Shaping a nanobody against the UPF0102 protein BABL1_gene_376

A methionine on a target helix offered its long, oily side chain to the nanobody in this study. It belonged to UPF0102 protein BABL1_gene_376 from Candidatus Dependentiae, in a site that ran from that helix through a loop and onto a strand. All structures and binding effects described here were predicted by computation, and none was measured.

Target sequence: MKDKITLGLEGENLVAQYLEDKGFEIIDKNYRTKYGEIDIIARNNDLISFVEVKLRQNPKFYLSDLISLSKQNKIIRTALNYTMVKGLSNYILRFDVALVEVFNDTVNINYIENAFTKLD

Starting nanobody: QVQLQESGGGLVQPGGSLRLSCAASGRTFNILGASWFRQAPGKEREFVAVAGLIYDEAFYADSVQGRFTVSRDDAKNTVYLQMNSLKPEDTAVYYCAIQVLRGGLISPAYWGQGTQVTVSA

Structure prediction before any mutation:
């Protein structure tokens, strides 16, 4: 069984590969500001996806248990800052969650597009 | 559609002040990003300030920090830029832009037509 730090790094790399296989270009990773951080930033056509990666060695928790409204707001704020600084304000921005589920040394990615609909 | 109209530009002497307004009309609910950009002749458009992200925090370009104040009046769907201690380097067309949250997505920016600010002796 790999340690938690190694599993976390592998989980983010697996999600990046998953996104590339779906036709996304990975344009940044681990973007940090004083407002928060974003694990993966990926682009496909006129869309930029801001992806939160959650590692779960016990994958019985649901999205509502994992991403608080406070965390969602921090991610949104960081994404707006990113696009303003990088001159990307003419893209549609989407917020996704990738659950990296580890059970009996089996790894699954449960990818949730548009995960932050409660703020609408 | 969202429509934006800037106003309040003009000619001012160095050290003077101006207040820009940006009135939004149309479908403006859930505005998350309300910002000001400027473009001097022969230069690319640059970020100036963004009003009130989710925690009421404003952010400014380094070149205007401490001199400019951005604010918003959601009841009037209006964004303001108070510009103090103006310098000739602030001469530009000023544009407002907004982004809205709709269905969990943030829209591309909607842009106004711009208002000219000229700072000269």
């Amino acid at each position: 069984m790999k340690d938690k730090i190694t599993l976390g790094l592998e989980g983010e790399n697996l999600v990046a590969q998953y996104l590339e296989d779906k036709g996304f270009e990975i344009i940044d990773k681990n973007y940090r500001t004083k407002y928060g951080e974003i694990d993966i930033i990926a682009r496909n056509n006129d869309l930029i996806s801001f992806v939160e990666v959650k590692l779960r060695q016990n994958p019985k928790f649901y999205l509502s248990d994992l991403i608080s409204l406070s965390k969602q707001n921090k991610i949104i704020r960081t994404a707006l800052n990113y696009t303003m600084v990088k001159g990307l304000s003419n893209y549609i921005l989407r917020f996704d969650v990738a659950l990296v589920e580890v059970f009996n040394d089996t790894v699954n990615i449960n990818y949730i597009e548009n995960a932050f609909t409660k703020l609408d | 559609q969202v429509q934006l109209q800037e106003s309040g530009g003009g000619l001012v002497q160095p050290g003077g002040s101006l207040r820009l307004s940006c009135a939004a009309s149309g479908r403006t609910f859930n505005i998350l990003g309300a910002s000001w950009f400027r473009q001097a002749p022969g230069k690319e458009r640059e970020f100036v300030a963004v009003a009130g992200l989710i925690y009421d925090e404003a952010f400014y370009a380094d070149s205007v920090q401490g001199r400019f104040t951005v604010s918003r009046d959601d009841a009037k769907n209006t964004v303001y830029l108070q510009m103090n201690s103006l310098k000739p380097e602030d001469t530009a067309v000023y544009y407002c832009a907004i982004q809205v949250l709709r269905g969990g997505l943030i829209s591309p920016a909607y842009w106004g037509q711009g208002t000219q600010v000229t700072v000269s002796a």

Residues are numbered sequentially along each chain, without an antibody numbering scheme. At the start, the nanobody's Phe47 and Val50 touched that methionine, Met84, while its CDR1 and CDR2 loops covered target Asn73, Ile76, Arg77 and Leu80. CDR3 paired its backbone with target Ser89 and Leu93. Each mutant was made from, and compared with, the best design so far, called the parent.

1. Gln99 to Arg changed a CDR3 residue that only grazed target Leu80, Met84, Ser89 and Leu93. The replacement was predicted to stabilize the complex, and the mutant became the parent. Arg99 rested on target Leu93 and hydrogen-bonded to the backbone of Leu88 and Tyr91. Its length and several hydrogen-bond donors probably suited the carbonyl oxygens of this loop.

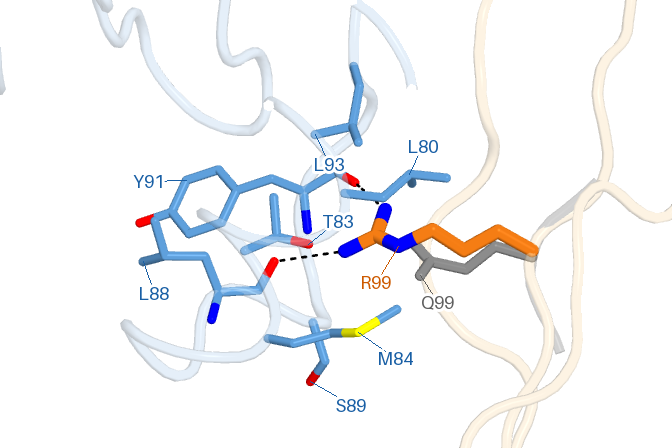
Gln99 to Arg near target Leu88, Tyr91 and Leu93, with the old side chain gray, the new one orange and target residues blue. Dashes in these pictures mark polar contacts in a single prediction; the text follows the consensus of the predictions, so the two can differ.

2. This mutant combined Tyr55 to Val in CDR2 with Gly104 to Ser and Ile106 to Trp in CDR3. On the target, Tyr55 had touched Arg77 and Leu80, Gly104 had brushed Asn114, and Ile106 had sat against Leu80, Leu93 and Phe95. The modelled interaction got much weaker. Val55 lost target Leu80, although Ser104 hydrogen-bonded to Asn114 and Trp106 added Ile76. The missing ring at 55 or extra bulk at 106 may have outweighed those gains.

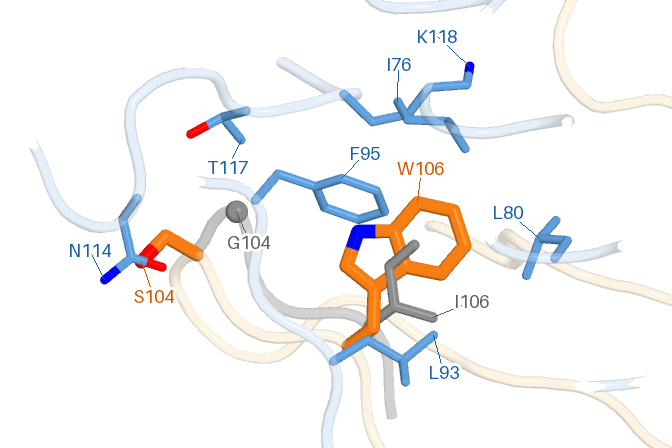
Ile106 to Trp and Gly104 to Ser, with target Leu80, Leu93, Phe95 and Asn114.

3. Gly104 to Ala, Ile106 to Gly and Ala109 to Tyr all fell in CDR3. Gly104 had made little contact, Ile106 had occupied the hydrophobic patch around target Leu93, and Ala109 had paired with target Ser89. Together they were predicted to destabilize the complex greatly. No reliable binding arrangement emerged, so removal of the isoleucine side chain was only one plausible cause.

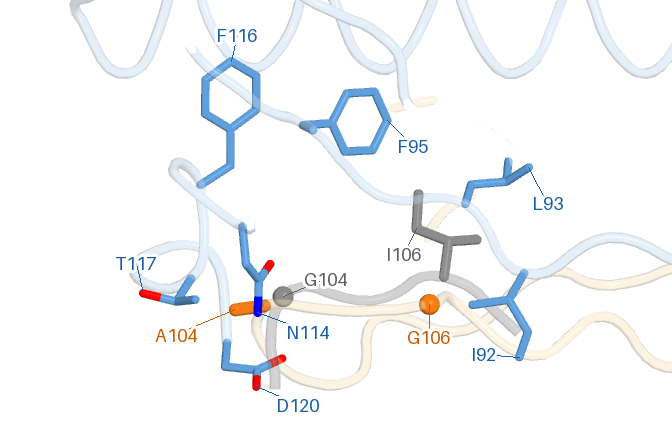
Ile106 to Gly and Gly104 to Ala, laid onto the parent's pose beside target Leu93, Phe95 and Asn114.

4. Glu57 to Asp shortened a CDR2 side chain that had no consistent target contact. The modelled interaction stayed about the same, and the parent was retained. Asp57 formed a salt bridge with target Arg77, but such surface pairs may gain little over the contacts with water they replace.

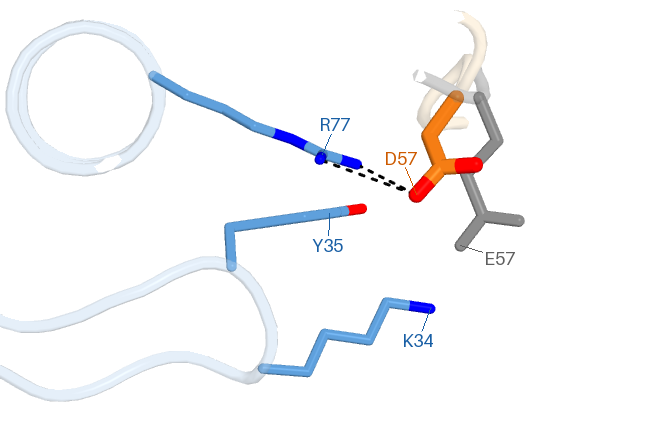
Glu57 to Asp, with target Lys34, Tyr35 and Arg77.

5. Arg99 to Phe replaced the side chain bonded to the backbone of target Leu88 and Tyr91. A much weaker modelled interaction followed. Phe99 lay against target Leu80 and Met84, but its ring could not supply the hydrogen bonds, and hydrophobic contact apparently did not compensate.

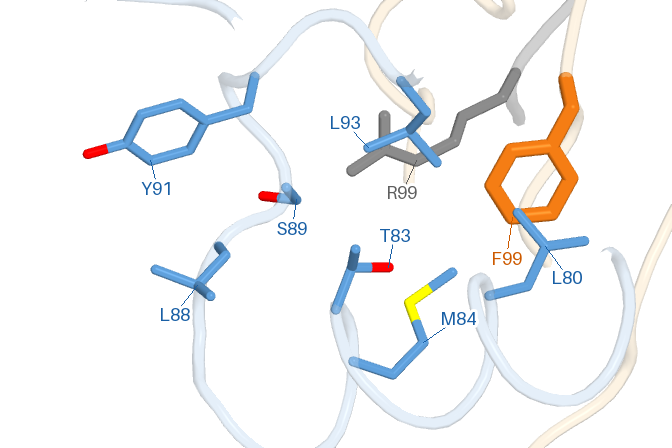
Arg99 to Phe among target Leu80, Met84, Leu88 and Tyr91.

6. Tyr55 to Asp, Arg99 to Lys and Ser107 to Gly came together. Tyr55 had leaned on target Arg77 and Leu80, Arg99 had held the loop backbone, and Ser107 in CDR3 had skimmed target Tyr91. The combination was predicted to destabilize the complex. Asp55 traded its packing for a salt bridge with target Arg77, Lys99 bonded to the backbone of target Ser89 and Tyr91, and Gly107 stayed peripheral. Either the lost ring or the altered loop bonds could have been responsible.

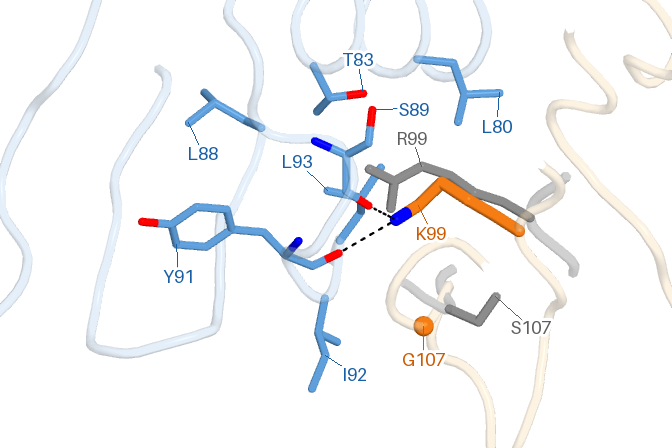
Arg99 to Lys and Ser107 to Gly, with target Ser89, Tyr91 and Leu93.

7. Ala34 to Val in CDR1 joined Gly52 to Tyr and Glu57 to Asp in CDR2. None of the old residues had touched the target consistently. The modelled interaction got stronger, and all three replacements passed into the new parent. Tyr52 lay across target Arg77, Leu80, Asn81 and Met84 and hydrogen-bonded to Asn81, while Asp57 again paired with Arg77. Since Asp57 alone had changed little, Tyr52 was the likeliest contributor, though Val34, still out of contact, may have helped indirectly.

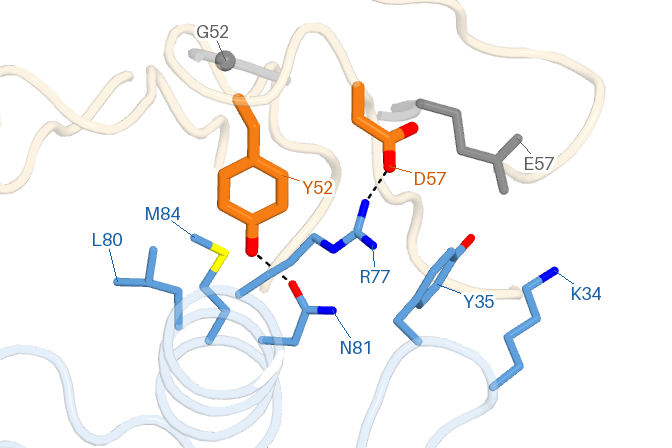
Gly52 to Tyr and Glu57 to Asp, with target Arg77, Leu80, Asn81 and Met84.

8. Gly103 to Arg added a side chain where the CDR3 backbone hydrogen-bonded to target Asn114. This weakened the modelled interaction. The bond survived and nothing new formed, so the contacts did not explain the result.

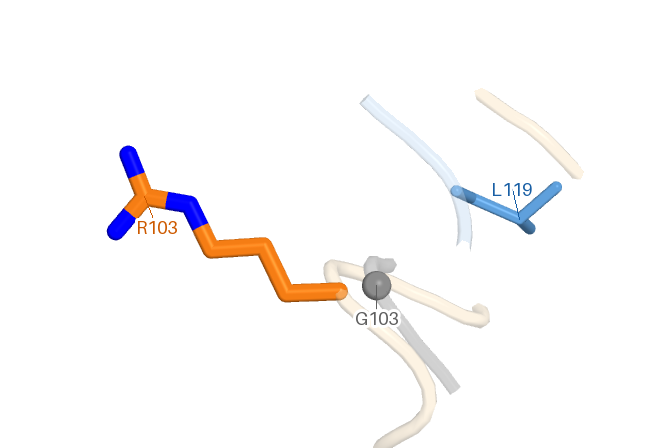
Gly103 to Arg near target Leu119.

9. Leu32 to Ile moved the branch point of a CDR1 side chain touching target Leu80. Predicted stability was essentially unchanged, and the parent stayed. Ile32 met the same leucine, suggesting that either shape fitted.

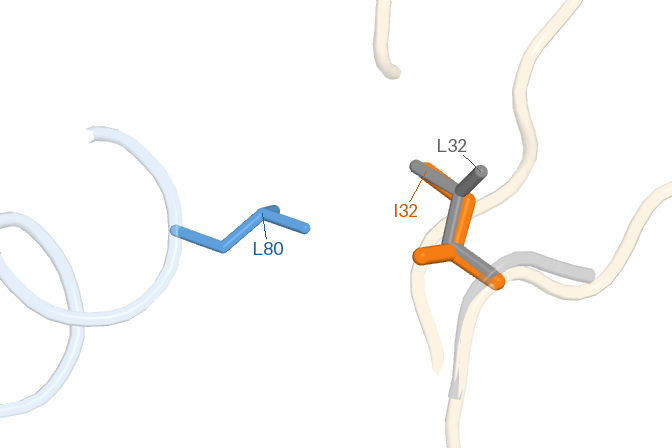
Leu32 to Ile beside target Leu80.

10. The next mutant carried Phe29 to Ser, Leu32 to Ile and Tyr55 to Phe. Phe29 in CDR1 had lacked a lasting contact, Leu32 had touched target Leu80, and Tyr55 had met target Asn73 and Arg77, bonding to the Asn73 backbone. The set was predicted to stabilize the complex and was carried forward. Phe55 gave up that hydrogen bond but added target Ile76, a suitable neighbor for a nonpolar ring. Ile32 had been neutral alone, so the gain plausibly came from Phe55 or indirectly from Ser29, which made no regular contact.

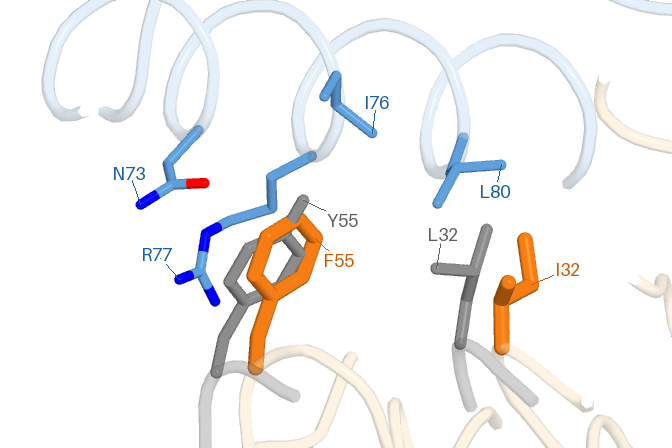
Tyr55 to Phe and Leu32 to Ile, with target Asn73, Ile76, Arg77 and Leu80.

11. Ser35 to Arg, Tyr52 to Met and Gly104 to Tyr altered all three CDRs. On the target, Ser35 had touched Met84, Tyr52 had engaged Leu80 and Asn81, and Gly104 had grazed Asn114 and Leu119. The modelled interaction became far weaker, with no dependable pose to inspect. Crowding at the two small positions and loss of Tyr52's hydrogen bonds were both possible causes.

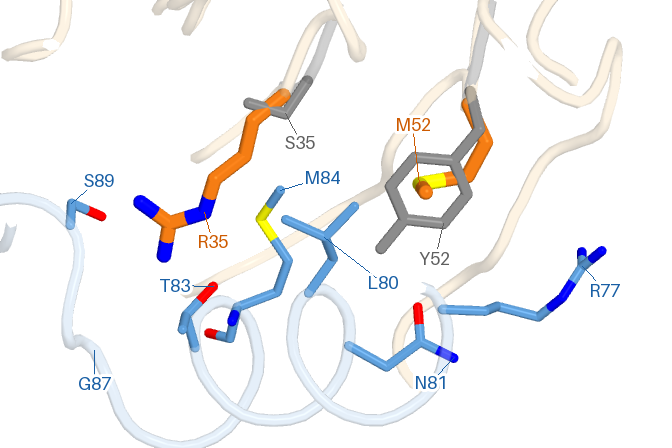
Tyr52 to Met and Ser35 to Arg, laid onto the parent's pose near target Leu80, Asn81 and Met84.

12. Tyr52 to Thr and Phe55 to Asp were combined with Leu101 to Phe in CDR3. The two old rings had covered the target helix from Asn73 to Asn81, and Leu101 had touched target Leu119. A large destabilization was predicted. Thr52 reached only target Arg77, Asp55 formed a salt bridge with that same arginine, and Phe101 added target Asp120. These contacts seemed a poor exchange for aromatic packing along the helix.

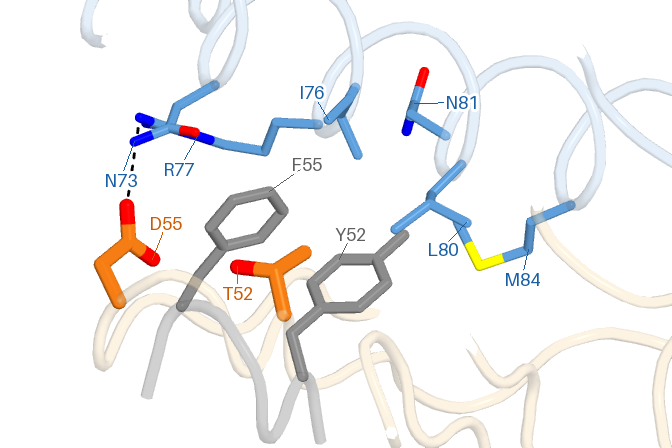
Tyr52 to Thr and Phe55 to Asp, with target Asn73, Ile76, Arg77 and Asn81.

13. Arg99 to Gly removed the side chain that bonded to target Leu88 and Tyr91 and rested on Ser89 and Leu93. The modelled interaction weakened sharply. Gly99 merely brushed target Met84, and the nanobody shifted, its framework Phe37 and Phe47 moving from Met84 to target Val85. The arginine thus appeared to help position the whole binder.

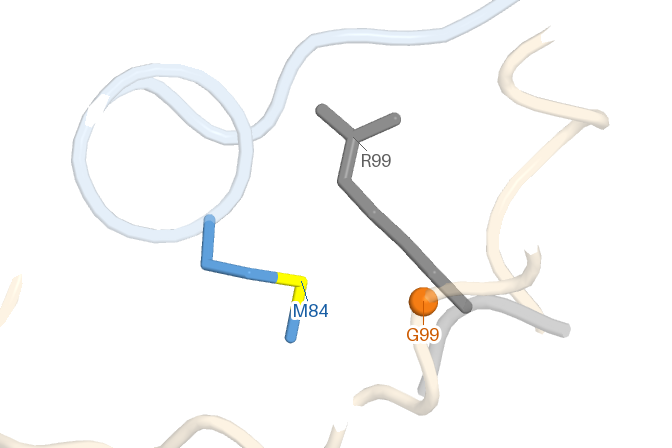
Arg99 to Gly near target Met84, with the parent laid onto the new pose.

14. Tyr52 to Arg, Asp57 to Ser and Phe59 to Trp reworked CDR2. Their target partners had been Leu80 and Asn81 for Tyr52, Arg77 for Asp57, and Asn81 and Val85 for Phe59. The replacements were predicted to destabilize the complex severely. In a shifted pose, Arg52 met target Ile76, the salt bridge vanished, and Trp59 spread toward target Thr33 and Tyr35. Added positive charge near target Arg77 or the larger ring may have displaced the loop.

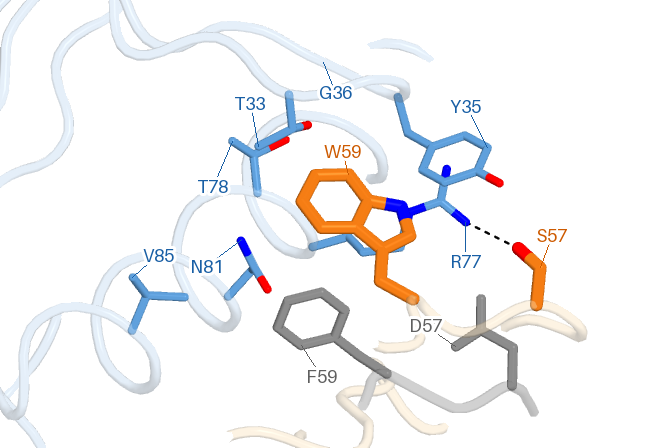
Phe59 to Trp and Asp57 to Ser, with target Thr33, Tyr35, Arg77 and Asn81.

15. Gly103 to Asp revisited the position whose backbone bonded to target Asn114. The modelled interaction held roughly level, and the parent was kept. The bond persisted, while the nanobody's Leu101 lost touch with target Leu119. Since aspartate was tolerated, the earlier result with arginine probably did not reflect a strict need for glycine.

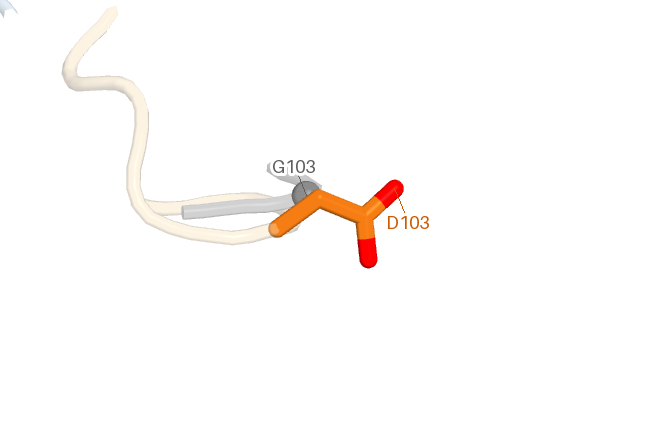
Gly103 to Asp, with no target residue close enough to be drawn.

The best design was mutant 10, with a confidently predicted interface and a modelled interaction far stronger than at the start. It carried Phe29 to Ser, Leu32 to Ile, Ala34 to Val, Gly52 to Tyr, Tyr55 to Phe, Glu57 to Asp and Gln99 to Arg.

Final nanobody: QVQLQESGGGLVQPGGSLRLSCAASGRTSNIIGVSWFRQAPGKEREFVAVAYLIFDDAFYADSVQGRFTVSRDDAKNTVYLQMNSLKPEDTAVYYCAIRVLRGGLISPAYWGQGTQVTVSA

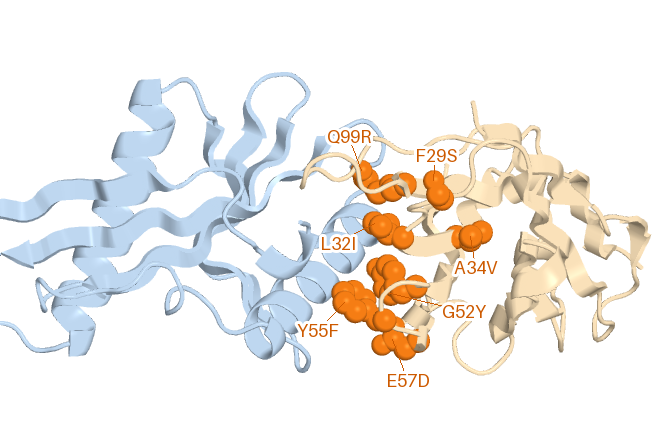
The final complex, with the target pale blue, the nanobody pale orange and side chains that differ from the start as orange spheres.

The predictions most clearly favored arginine at binder position 99, donating hydrogen bonds to the backbone of target Leu88 and Tyr91. On evidence from combined replacements, they also favored aromatic rings along the helix: Tyr52 against target Leu80 and Asn81, and Phe55 against target Asn73, Ile76 and Arg77. The favored design kept Ile106 on target Leu80 and Leu93, preserved the CDR3 backbone pairing, and surrounded target Met84 with Ser35, Phe37, Phe47 and Val50.

The predictions argued against phenylalanine or glycine at binder position 99 and arginine at 103. Mutants that removed the ring at 52 or 55, or put glycine or tryptophan at 106, also fared poorly, though always alongside other replacements. A salt bridge to target Arg77 was acceptable, but added little predicted stability by itself.